User: The target is a bacterial DUF1108 family protein: MYYKTDDVCQKIINVDGFDFRLRVKKRAYSVEIVVLDHEGNSIDGILVSDENDLYTALDILKQSIYEWIGY

The starting binder is a nanobody: QVQLQESGGGLVQAGGSLRLSCAASAALDSSYTVGWYRQAPGKERAAAAAASGRGRSIAADSVKGRFTISRDNAKNTVYLQMNSLKPEDTAVYYCAAARRFSSGLDYWGQGTQVTVSS

Computed backbone of the complex, before any changes:
Amino acid sequence: MYYKTDDVCQKIINVDGFDFRLRVKKRAYSVEIVVLDHEGNSIDGILVSDENDLYTALDILKQSIYEWIGY
Amino acid sequence: QVQLQESGGGLVQAGGSLRLSCAASAALDSSYTVGWYRQAPGKERAAAAAASGRGRSIAADSVKGRFTISRDNAKNTVYLQMNSLKPEDTAVYYCAAARRFSSGLDYWGQGTQVTVSS
């Protein structure tokens, strides 16, 4: 996998009935994945190798979302 | 601005263990995600393990169960505990950190060589 430039994309994800934002930013040697609440507050983020790791990273970050919402 | 310096690499026999350390020049609070990447000869640099700002962790399938990332915020240090080492773990290991929403560069260390002999 090869990173060409800094790219940013976002999508809405639903966790436990609430919408959150997933932000994916390509970096030179990594991909940064960040989850945000509906107000734009960042909850947590993690670095991975490439976009193929996105769903695994999201599964990990869901635990930080649960902590954020009070479970 | 953060500077990262790895240590703890070296030569180890297969089945052995090593702990890599990554000293950061400034506090790595929960706004930072950190990771250990490795590059074997002729291969692309790839994540071995990473930790989120809130302490969630992920490991590559090839090292899952054997490598554990952790961090000690009081010491501004990130660790990689490497157990049950195999010759295919031979690589230069890099510590990396990125602050969420930063448009700046990722911070990277210079790398430390880990060599696993059979």

Where do they meet?

Model: The nanobody covers target strands carrying R23, K25, V34 and D44 to L47, the R27 to S30 loop, and a helix bearing I60 and E67. All three CDRs and some framework residues take part. Numbering is sequential along each chain, not an antibody scheme. Every structure and binding effect here is computed, with nothing measured experimentally.

User: What does the binder substitution D106E do in CDR3?

Model: Predicted affinity is essentially unchanged, so the starting design remains the running best. D106 forms a salt bridge with target R27 and a hydrogen bond to S30. Glutamate keeps the charge with a longer reach, but its pose is too uncertain to tell whether those contacts survive.

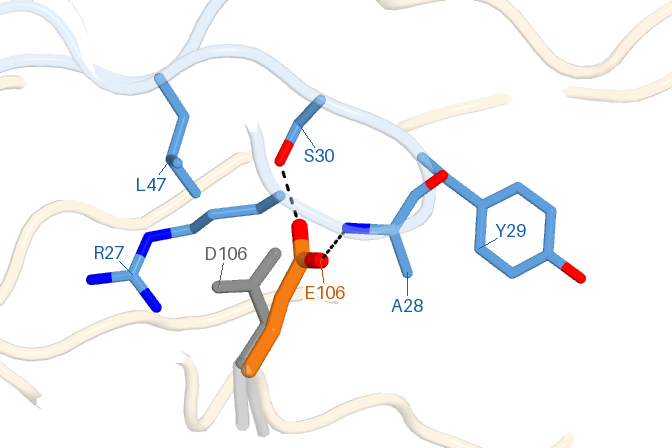
D106E beside target R27 to S30 and L47, with the old side chain gray, the new one orange and target residues blue. Throughout, dashed lines are the polar contacts of just the one model drawn; the discussion ignores those that don't recur across predictions.

User: And A98P, also in CDR3?

Model: It lowers predicted affinity and is dropped. A98 rests against target L47, while the variant has no reliable placement. Proline restricts the backbone and removes its amide hydrogen, which may disturb the base of the loop.

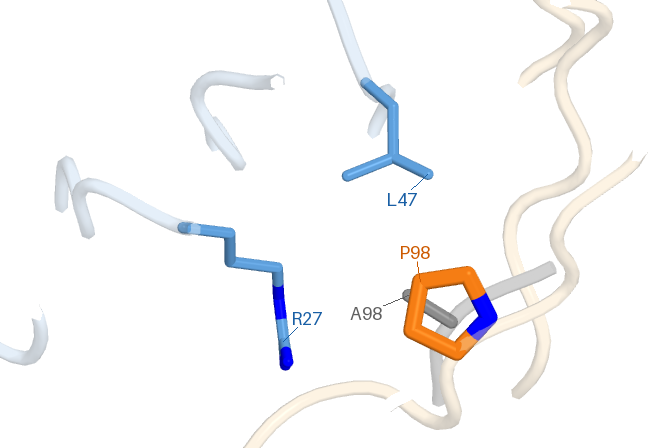
A98P with target R27 and L47.

User: What about S102V in the same loop?

Model: Predicted affinity is lower, so serine stays. S102 hydrogen-bonds through its backbone to target K25 and R27. The variant's pose is uncertain, but branched valine may disfavor the loop shape those bonds need.

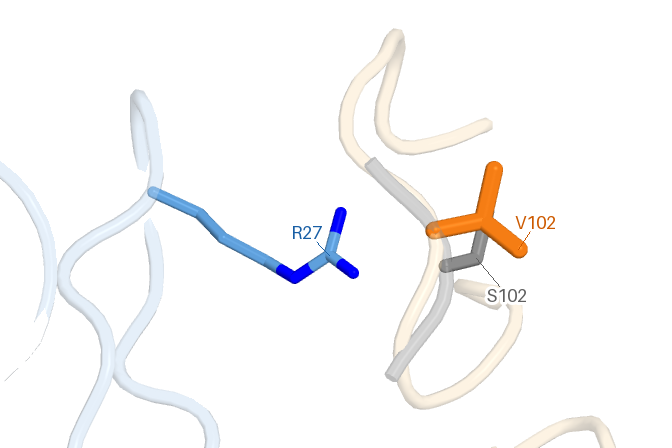
S102V with target R27.

User: Next door, S103L?

Model: This gives lower predicted affinity and is set aside. S103 only grazes target K25, and leucine yields no dependable pose, so the contacts do not explain the loss.

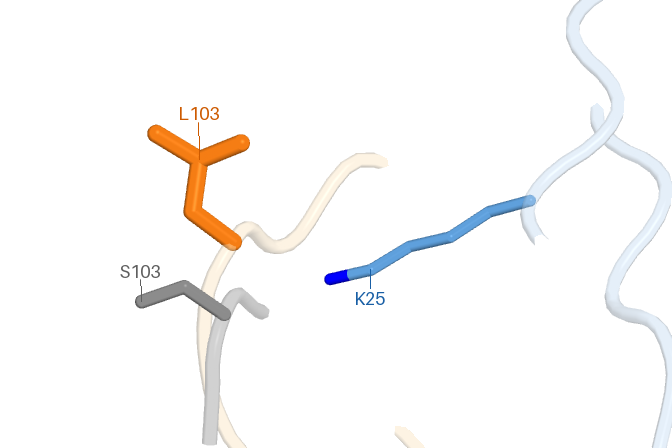
S103L with target K25.

User: How does F101W in CDR3 fare?

Model: Predicted affinity is higher, making this the running best. F101 lies against target R23, V34, L36 and S42. Tryptophan keeps the first three, adds K25 and makes a backbone hydrogen bond to E32, while binder A47 gains contact with target V48. The broader ring plausibly covers more of a surface made of hydrophobic residues and the long stems of arginine and lysine.

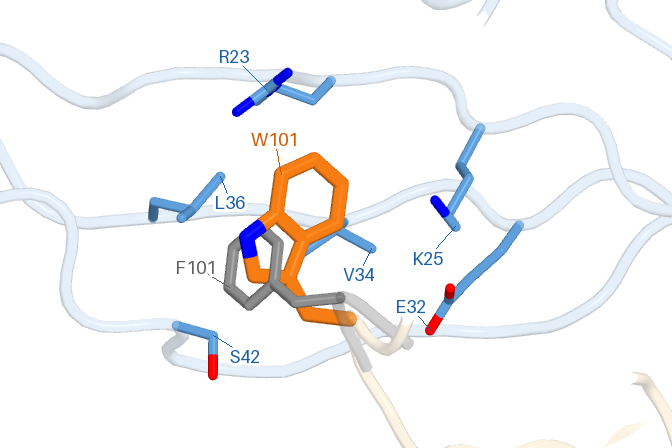
F101W with target R23, K25, E32, V34, L36 and S42.

User: Moving to CDR2, what about S57D?

Model: The predicted affinity falls, and S57 is retained. Serine just brushes target I46 and I60. A charge may be unwelcome near these hydrophobic residues, though there is no trustworthy pose to confirm it.

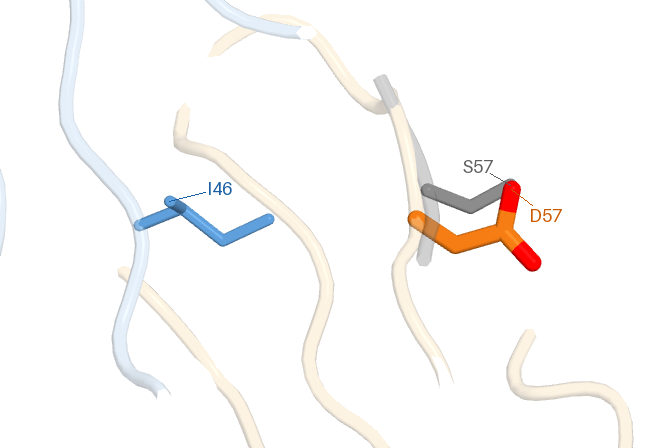
S57D with target I46.

User: And G35N in CDR1?

Model: The result is lower predicted affinity, so the running best stands. G35 makes only glancing contact with target L47. The variant cannot be placed with confidence; perhaps a polar side chain fits poorly there.

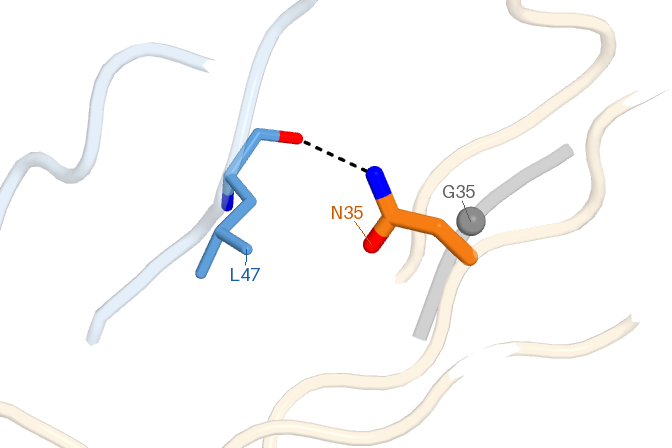
G35N with target L47.

User: What happens with S57T, S102A and D106Q together?

Model: Predicted affinity is far lower, and the set is discarded. Beforehand, S57 skims target I46 and I60, the S102 backbone bonds to R27, and D106 engages R27 and S30. Glutamine cannot form the salt bridge with R27, but with an uncertain pose and three changes, none can be singled out.

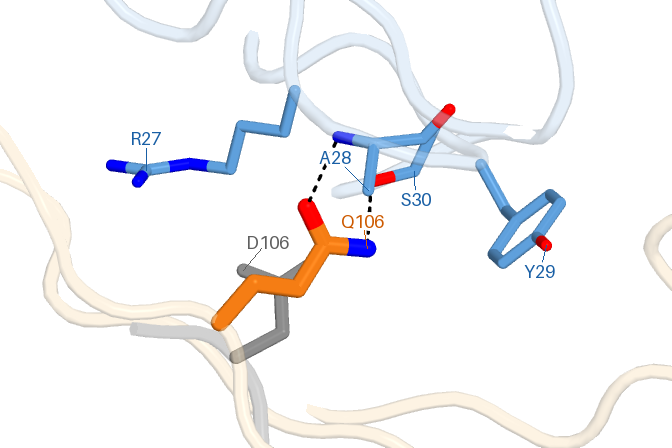
D106Q with target R27, A28, Y29 and S30.

User: And T33N in CDR1, with S52G and S57D in CDR2?

Model: A large drop in predicted affinity rules this combination out. T33 and S52 both lie against target I46 and hydrogen-bond to the L47 backbone and D44, respectively. Glycine removes the S52 hydroxyl, asparagine loses threonine's methyl group, and S57D is already unfavorable alone. Any could contribute, and no reliable pose emerges.

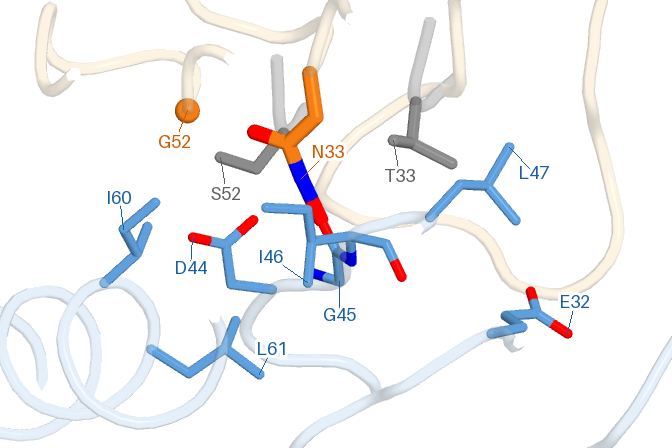
T33N and S52G with target E32, D44 to L47, I60 and L61.

User: What does A98L do in CDR3?

Model: Predicted affinity is far higher, and this becomes the running best. Alanine by now touches target R27 and L47; leucine keeps both and reaches E32, probably filling spare room. Elsewhere, binder T33 moves its hydrogen bond from the target's L47 backbone to that of G45. Binder Y37 and R54 gain contact with target L47 and I43, respectively, while T33 and A50 lose target I46.

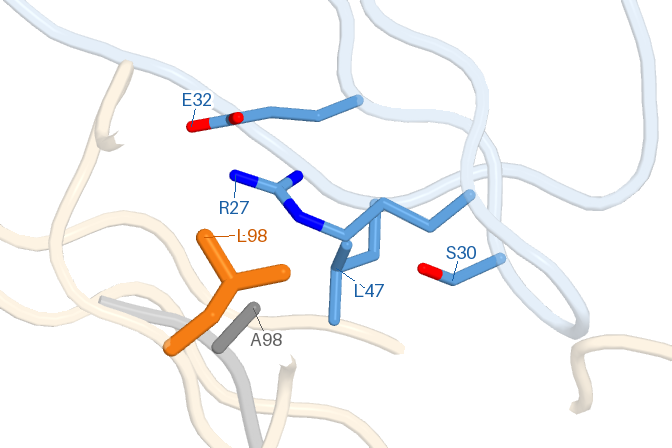
A98L with target R27, S30, E32 and L47.

User: How about S57T, L98V and D106E at once?

Model: Together they raise predicted affinity, and all three enter the running best. T57, like serine, scarcely meets target I46 and I60. V98 keeps target R27 but gives up E32 and L47. E106 retains aspartate's contacts with target R27 and S30, and adds packing on A28 and Y29 and hydrogen bonds to the A28 to S30 backbone.

Binder T33 gains a hydrogen bond to target E32 and packing on G45 and I46, while G104 loses its bond to target R27. Glutamate's reach may help, but D106E alone makes no clear difference earlier, so the credit belongs to the set.

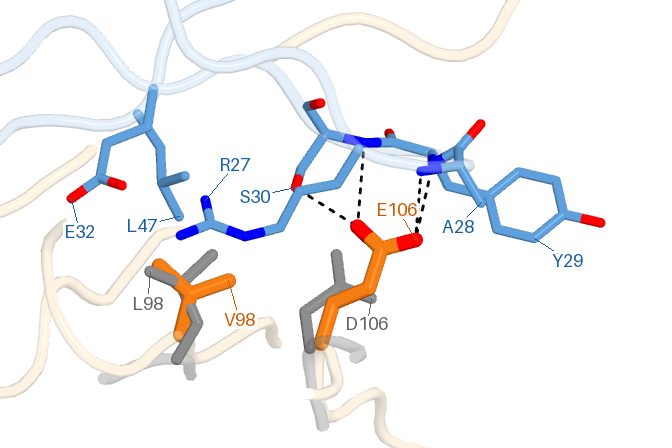
D106E and L98V with target R27 to S30, E32 and L47.

User: What about G53H in CDR2?

Model: Predicted affinity ends up far lower, so glycine stays. Histidine preserves the backbone hydrogen bond to target D44 and also leans against that residue. Despite new contacts elsewhere, binder T33 loses its bond to target E32 and its packing on G45 and I46. A side chain here may shift the neighboring CDR1.

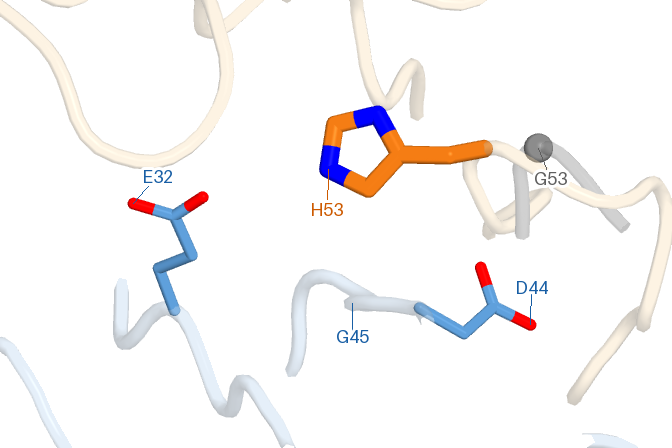
G53H with target E32, D44 and G45.

User: And V98W in CDR3?

Model: It brings much lower predicted affinity and is not kept. Valine sits against target R27, whereas the tryptophan variant has no credible pose. The large ring probably exceeds the available space.

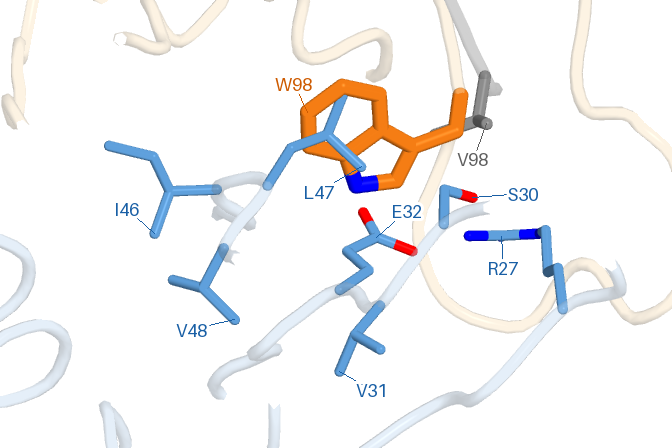
V98W laid onto the earlier design's pose, with target R27, S30 to E32 and I46 to V48.

User: What of A50E and T57H in CDR2, plus S102Q in CDR3?

Model: Predicted affinity drops sharply, leaving the running best in place. A50 contacts target L47, T57 grazes I46 and I60, and the S102 backbone bonds to R27. All three replacements are larger, and glutamate might bury a charge beside L47, but the pose is unresolved and their effects cannot be separated.

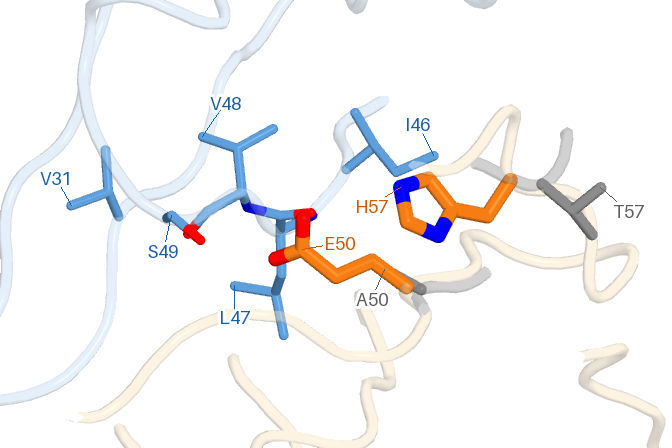
A50E and T57H laid onto the earlier design's pose, with target V31 and I46 to S49.

User: How does G53K fare in CDR2?

Model: Much lower predicted affinity follows, and lysine is dropped. It keeps the backbone bond to target D44 and adds one to G45, but forms no salt bridge. Binder T33 again loses target E32 and G45, and binder R54 loses target I43. As with histidine, accommodating a side chain seems to cost neighboring contacts.

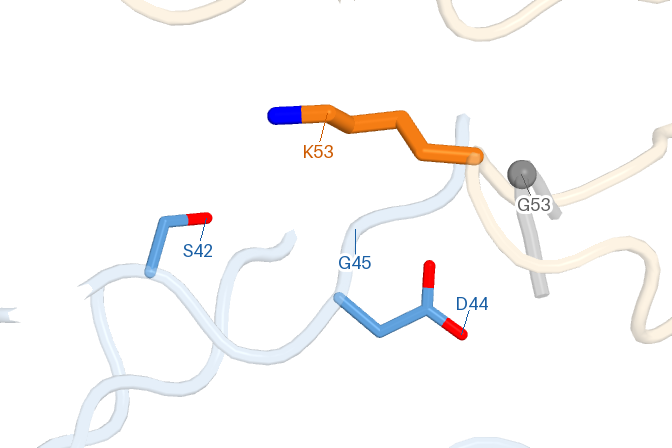
G53K with target S42, D44 and G45.

User: And V98F in CDR3?

Model: Predicted affinity is far lower, so valine stays. Phenylalanine keeps target R27 and adds L47, and binder E106 gains a salt bridge with R27. However, binder T33 loses target E32 and G45, while binder Y37 trades target L47 for Y29 and S30. Together with tryptophan, this suggests that aromatic bulk here unsettles the surrounding interface.

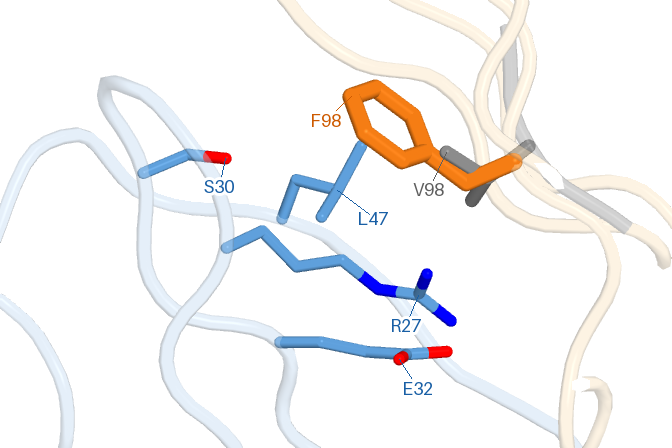
V98F with target R27, S30, E32 and L47.

User: Which design is best overall?

Model: The one from round 11, carrying S57T, A98V, F101W and D106E relative to the start. Its predicted affinity is far higher than the starting design's, and its interface is modelled confidently: QVQLQESGGGLVQAGGSLRLSCAASAALDSSYTVGWYRQAPGKERAAAAAASGRGRTIAADSVKGRFTISRDNAKNTVYLQMNSLKPEDTAVYYCAAVRRWSSGLEYWGQGTQVTVSS

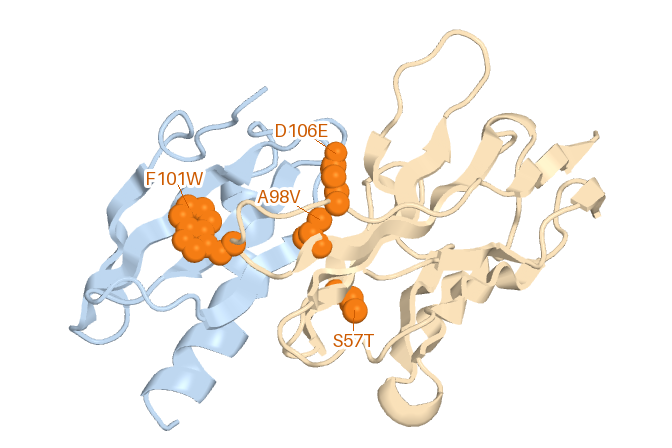
The final complex, with the target pale blue, the binder pale orange and side chains that differ from the start as orange spheres.

User: So what does this target want from a binder?

Model: The predictions favor a broad aromatic at binder 101, with tryptophan covering target R23, K25, V34 and L36. At binder 98, beside target R27, they favor a medium aliphatic side chain: leucine helps on its own, and valine works as part of a set. An acidic residue at binder 106 suits the target's R27 to S30 loop.

Along the target's D44 to L47 strand, the modelled interface rests on the binder's small T33, A50, S52 and G53. Binder R54 and R100 contact target D44, R56 pairs with target E67, I58 covers target I46 and I60, and framework Y37 and W108 meet target S30 and Y29, though no round tests these larger residues.

The predictions argue against proline or aromatics at binder 98, histidine or lysine at 53, aspartate at 57, asparagine at 35, and valine or leucine in place of serines 102 and 103, respectively. They favor added contact only where the neighbors, especially T33, keep a good hold on the target.